The binder covered an exposed strand and the neighbouring helix face of a DUF1508 domain-containing protein from Micromonosporaceae. All structures and changes in binding described here were predicted, not measured.

Target: MTRVLPSPTELQWAFDEANKEAVGVAPGWFRAWPTAGEKWSVVNVRGATQIIVNHSREDDRHPNSWTVRALFGSHAVELRVGPYDTKEEATLVAQAVLSVAYAEIPR

Starting minibinder, 92 residues: SEFDLRELNEILQEKGIRLFIYLEAVDDDGGDIVILRGIEADSLAEALQQAKDFAADIANDKDLSPKQKKNLLEQLNEIIARLAELVAEEEQ

The binder's second strand paired with the target strand, V34 and L36 making backbone hydrogen bonds to target V53 and I51. First-strand F20 lay against the target helix, while the binder's first helix reached target T49 and Q50. Each round modified the baseline, the best design so far.

## Round 1: E78Q

Carrying E78Q, the modelled complex appeared about as stable as the baseline, which was kept. Neither side chain at this second-helix position held a steady target contact, so the charge probably mattered little.

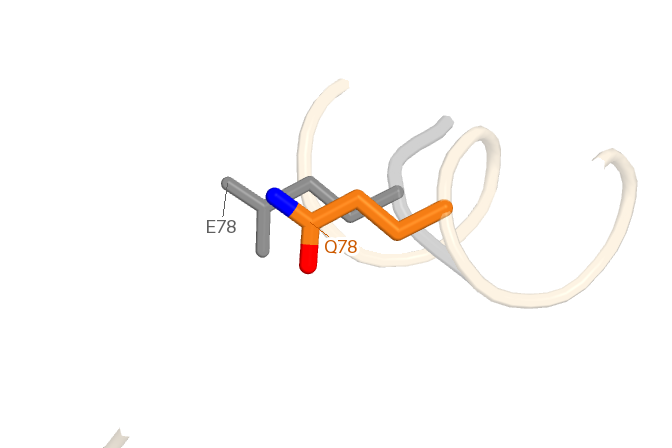
E78Q, with the old side chain gray and the new orange; target residues, blue in close-ups, were too distant to draw. Here and below, any dashes link polar atoms that lie close in one sampled model; a bond that most other predictions lack is treated as absent in the text.

## Round 2: F20Y/V34L/E40P

With F20Y/V34L/E40P, the binder was predicted to bind far less strongly. F20 had rested on the target helix, V34 on target V53 and K87, and second-strand E40 had formed a salt bridge with target R46. No reliable pose emerged. Proline removed that charge and may have distorted the strand, but its effect was not isolated.

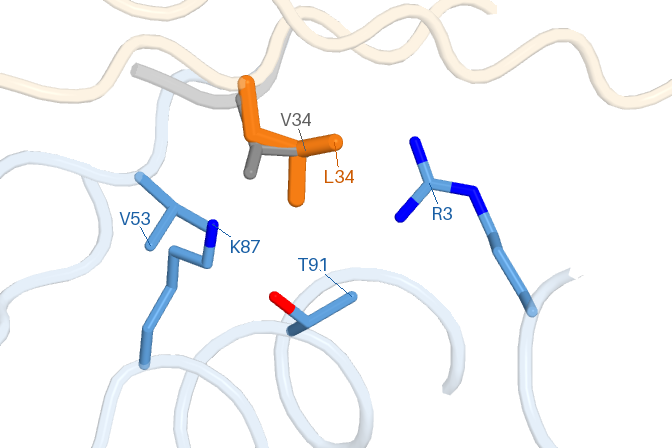
V34L with target R3, V53, K87 and T91.

## Round 3: L36Y

Carrying L36Y, the binder was computed to bind far worse than the baseline. Leucine had nestled among target I51, A94, Q95 and L98, between strand and helix. The variant could not be placed confidently, suggesting that tyrosine was too large or polar for this mostly hydrophobic pocket.

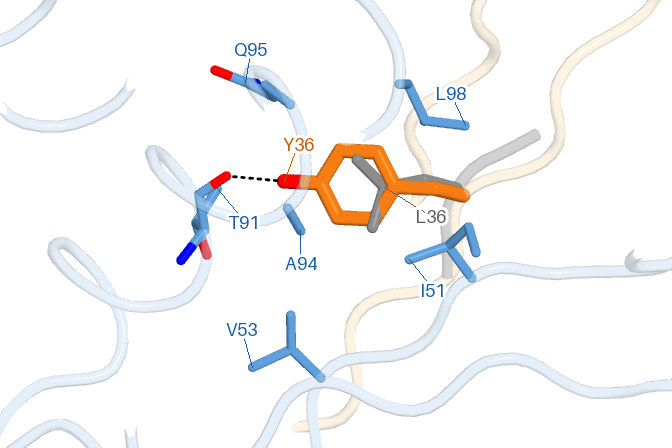
L36Y with target I51, A94, Q95 and L98.

## Round 4: E2D/V34M/L36P

The modelled complex appeared far less stable with E2D/V34M/L36P. The binder's strand slipped: M34 took over L36's backbone bond to target I51, D32 paired with target V53, and P36 met target L98 and Y102. Proline lacks an amide hydrogen for strand pairing, a plausible cause. Loop residue D2 only grazed the target.

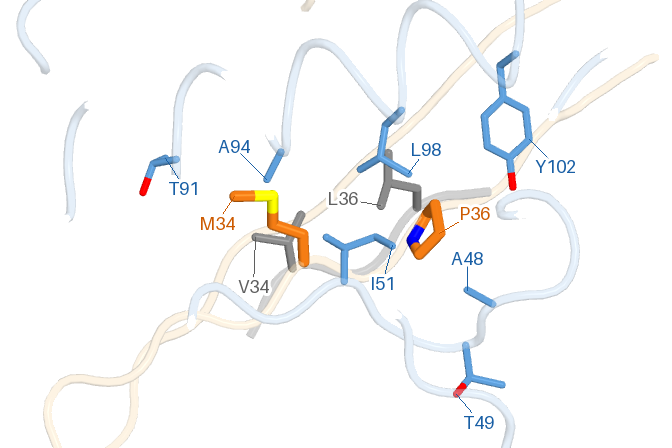
V34M/L36P, the old binder laid onto the new pose, with target I51, A94, L98 and Y102.

## Round 5: I33V/V34H/E40W

I33V/V34H/E40W was expected to weaken binding greatly. All three lay in the pairing strand, where I33 had touched target I52, V34 target V53, and E40 target R46. Losing hydrophobic packing or the salt bridge could have contributed, but no dependable pose was available to check.

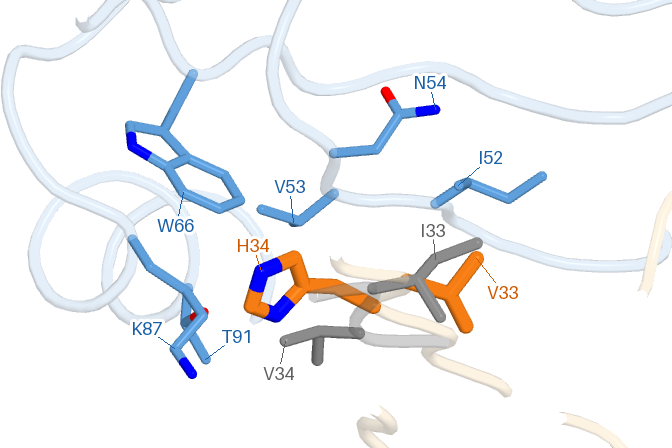
V34H/I33V laid onto the earlier pose, with target I52, V53, W66 and K87.

## Round 6: D61N

Carrying D61N, the binder was predicted to bind better, and it became the baseline. The loop aspartate had only brushed target Q50 and L71. Asparagine hydrogen-bonded to Q50, and binder D57 gained a backbone hydrogen bond to the same residue. An amide can donate as well as accept hydrogen bonds, which probably suited this glutamine.

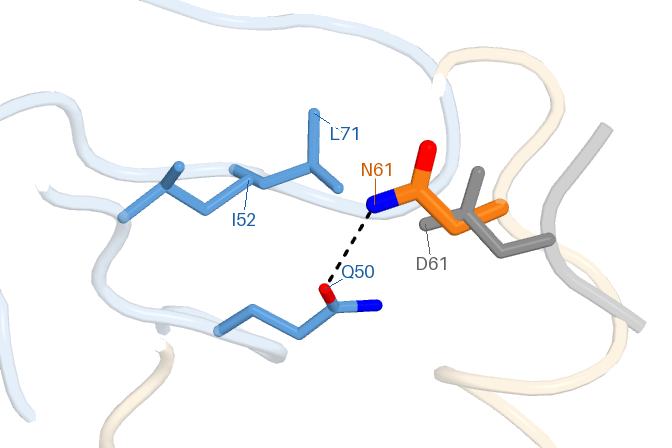
D61N with target Q50, I52 and L71.

## Round 7: R6Y/V26S/G38A

With R6Y/V26S/G38A, the computed complex appeared less stable. Second-strand G38 had made a backbone hydrogen bond to target Y102; alanine merely leaned on that residue, and binder D57 lost its packing against target T49. Neither Y6 nor S26 held a target contact, leaving the added methyl group a likely but unproven cause.

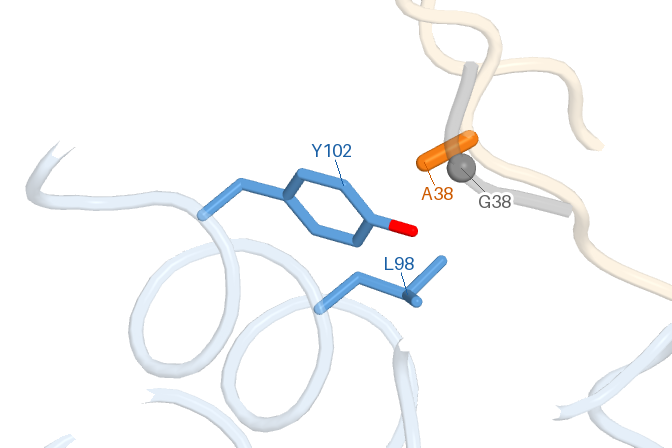
G38A with target L98 and Y102.

## Round 8: F20W/I58N/N61M

After F20W/I58N/N61M, predicted binding was far weaker. W20 kept target L98 and S99 but lost Y102, and M61 traded the hydrogen bond to target Q50 for packing against target I52 and L71. Helix position 58 stayed marginal to the interface, though a polar residue there might have unsettled the binder itself.

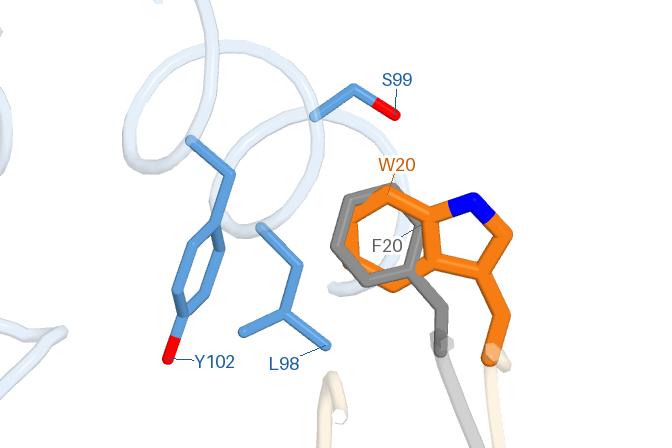
F20W with target L98, S99 and Y102.

## Round 9: R6Y

Carrying R6Y alone, the binder was predicted to bind like the baseline, which stayed unchanged. The loop tyrosine settled against target L5, which arginine had only skimmed, without evident benefit. This pointed to V26S or G38A as the cost in round 7.

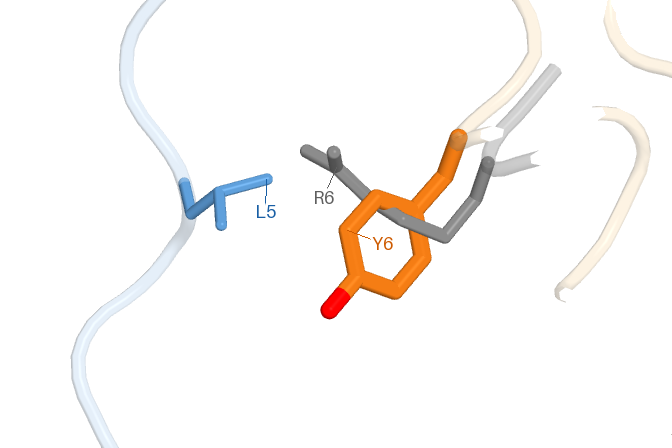
R6Y with target L5.

## Round 10: Y22L/V34T/I35L

The modelled complex appeared far less stable with Y22L/V34T/I35L. First-strand L22 gained packing against target Q95, and L35 switched from target Q50 to I52. T34 kept its backbone bond but lost valine's packing against target V53 and K87. Threonine resembles valine in shape, so its polarity may have been unwelcome, although the substitutions were not separated.

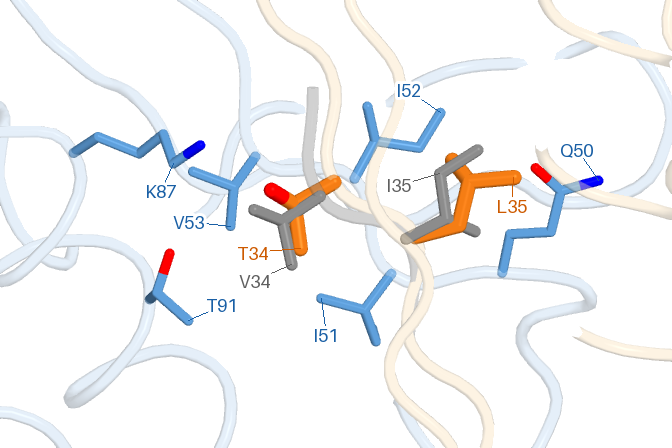
V34T/I35L with target Q50, I52, V53 and K87.

## Round 11: G38Q

With G38Q, the binder was expected to bind far less strongly. Packing replaced the backbone hydrogen bond to target Y102, and binder R18 and F20 both lost their packing against that tyrosine. As with alanine, a side chain here seemed to occupy room that Y102 needed.

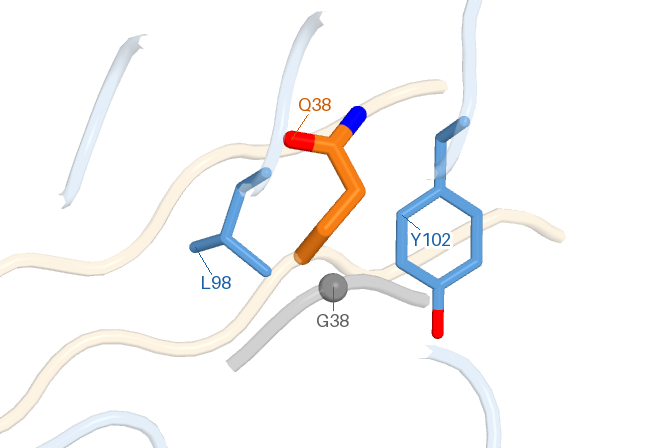
G38Q with target L98 and Y102.

## Round 12: F20N

Carrying F20N, the binder was computed to bind far worse. Phenylalanine had covered target L98, S99 and Y102, which asparagine scarcely reached. A small polar group apparently could not replace a broad hydrophobic ring on this helix face.

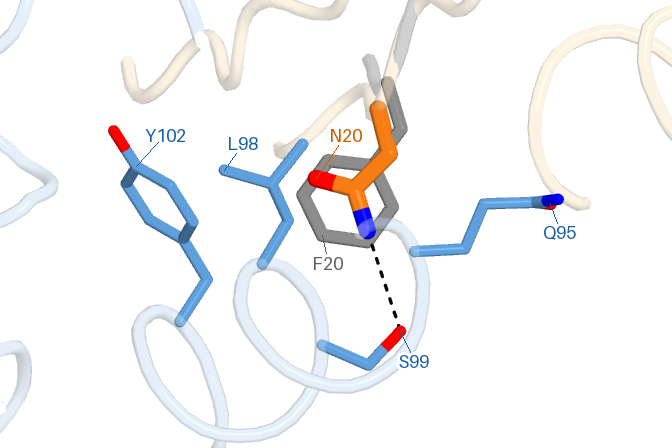
F20N with target Q95, L98, S99 and Y102.

## Round 13: F20T/Y22I/V34E

With F20T/Y22I/V34E, the predicted complex appeared far less stable. No trustworthy pose was obtained. The variant both removed F20's ring from the target helix and put a charge where valine had met target V53; either could have been costly.

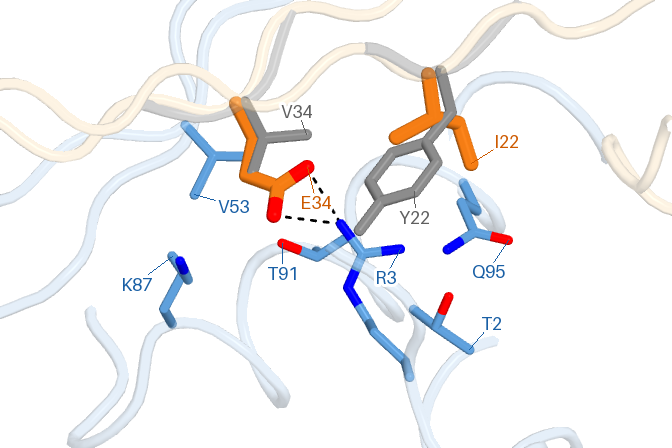
V34E/Y22I with target V53, K87, T91 and Q95.

## Round 14: D57E

D57E was predicted to weaken binding. The first-helix aspartate had packed against target T49 and made a backbone hydrogen bond to target Q50. Glutamate hardly touched either, and binder N61 also lost its bond to Q50. With charge unchanged, the extra length probably disturbed this polar cluster.

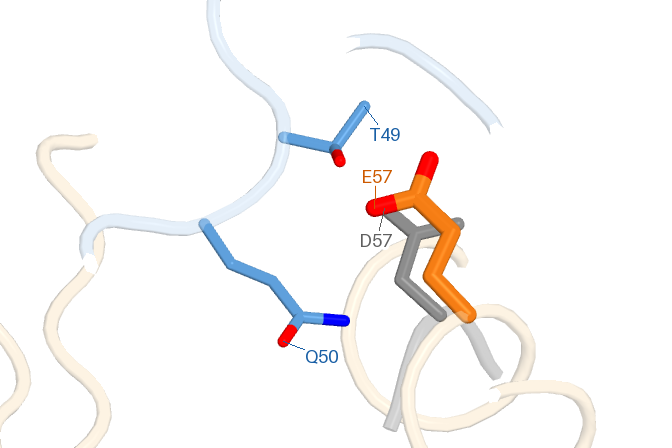
D57E with target T49 and Q50.

## Round 15: R6Y/Q13R/Y22V

Carrying R6Y/Q13R/Y22V, the binder was predicted to bind better, and all three substitutions entered the baseline. V22 sat against target Q95, which tyrosine had only brushed in the previous baseline, while loop residues Y6 and R13 made no steady contact. A compact, strand-favoring valine was a plausible explanation, but it was never tested alone.

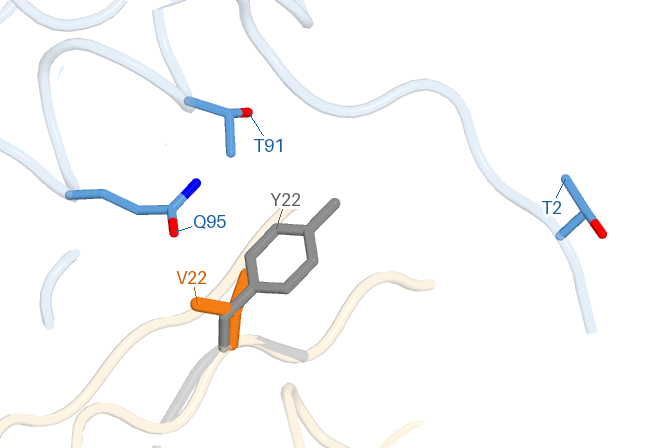
Y22V with target T2, T91 and Q95.

## Round 16: E2P/I11E/R18I

With E2P/I11E/R18I, the modelled complex appeared more stable, and this became the baseline. First-strand R18 had packed against target Y102 and bonded to its backbone; I18 lay against target E104 instead. Binder E10 gained a salt bridge to target R107, although binder R13 also came near that like charge. P2 and E11 made no steady target contact, so any contribution from them was presumably indirect.

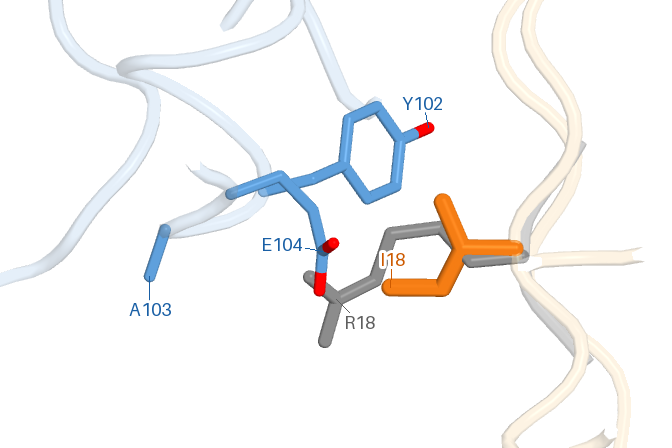
R18I with target Y102, A103 and E104.

## Round 17: F20M/L36E/E40M

After F20M/L36E/E40M, the binder was expected to bind far less strongly. Its placement was uncertain. The substitutions removed the aromatic ring, put a charge at the pocket-filling position and took away the acidic partner of target R46, each a possible cause.

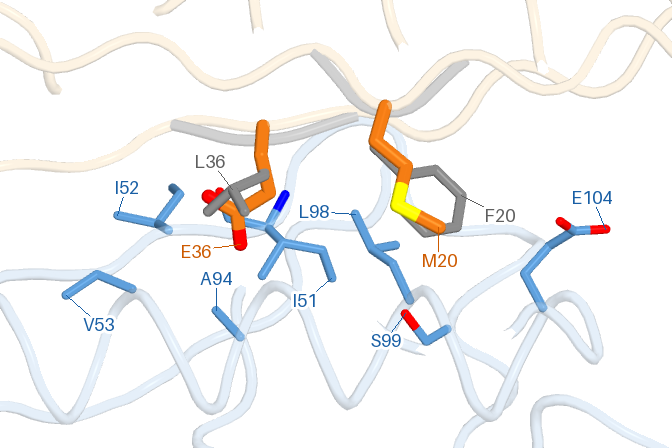
L36E/F20M laid onto the earlier pose, with target I51, A94, L98 and S99.

## Round 18: R13H/V22A/R37N

Carrying R13H/V22A/R37N, the binder was computed to bind far worse. H13 lost the salt bridge that arginine had by then formed with target E104, and binder E10 lost its bridge to target R107. A22 scarcely reached target Q95, and second-strand N37 lacked arginine's hydrogen bond to the backbone of target T49. Every shortened side chain gave up contact, so none could be singled out.

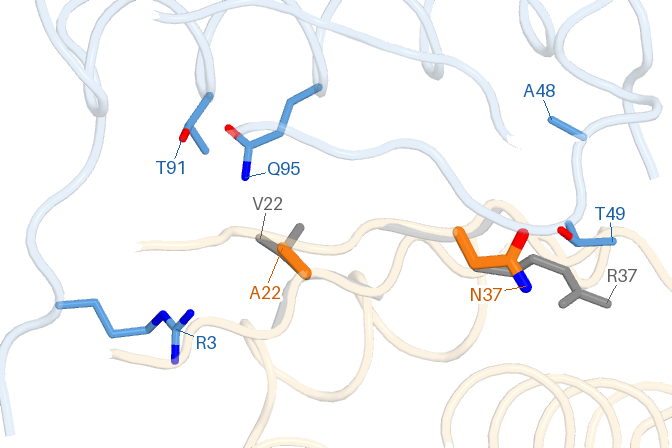
R37N/V22A with target A48, T49, T91 and Q95.

## Final design

The best design came from round 16 and was predicted to bind far better than the start, with a confidently modelled interface. It carried E2P/R6Y/I11E/Q13R/R18I/Y22V/D61N.

Final sequence: SPFDLYELNEELREKGIILFIVLEAVDDDGGDIVILRGIEADSLAEALQQAKDFAADIANNKDLSPKQKKNLLEQLNEIIARLAELVAEEEQ

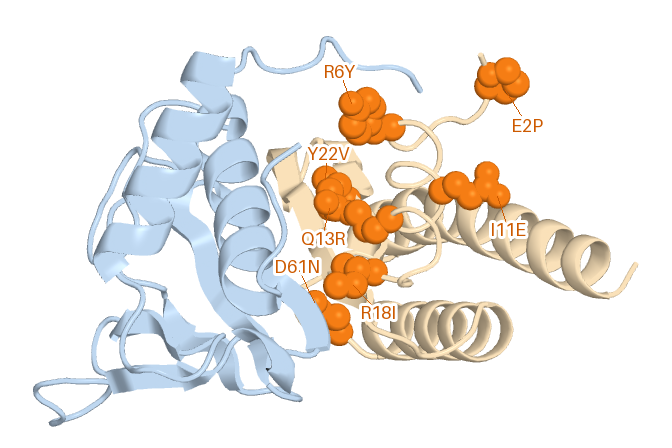
The final complex, target pale blue and binder pale orange, with side chains that differ from the start as orange spheres.

## What the predictions favored

The predictions favored a binder strand paired with target I51 and V53, carrying a compact hydrophobic residue at 34, leucine at 36 for the pocket, and glycine at 38 beside target Y102. On the neighbouring strand they favored phenylalanine at 20 against the target helix. Near target Q50, they preferred the short aspartate at 57 and an amide at 61.

Support for binder V22 and I18, the R37 hydrogen bond, and the salt bridges from E10, R13 and E40 was less direct, resting on combined substitutions. Binder E24 and D32 formed salt bridges with target K87 but were never varied.

The predictions argued against tyrosine at binder position 36, a side chain at 38, a small polar residue at 20 and a longer acid at 57. Combinations that put proline in the pairing strand, or polar or charged residues at 34 or 36, were also consistently disfavored.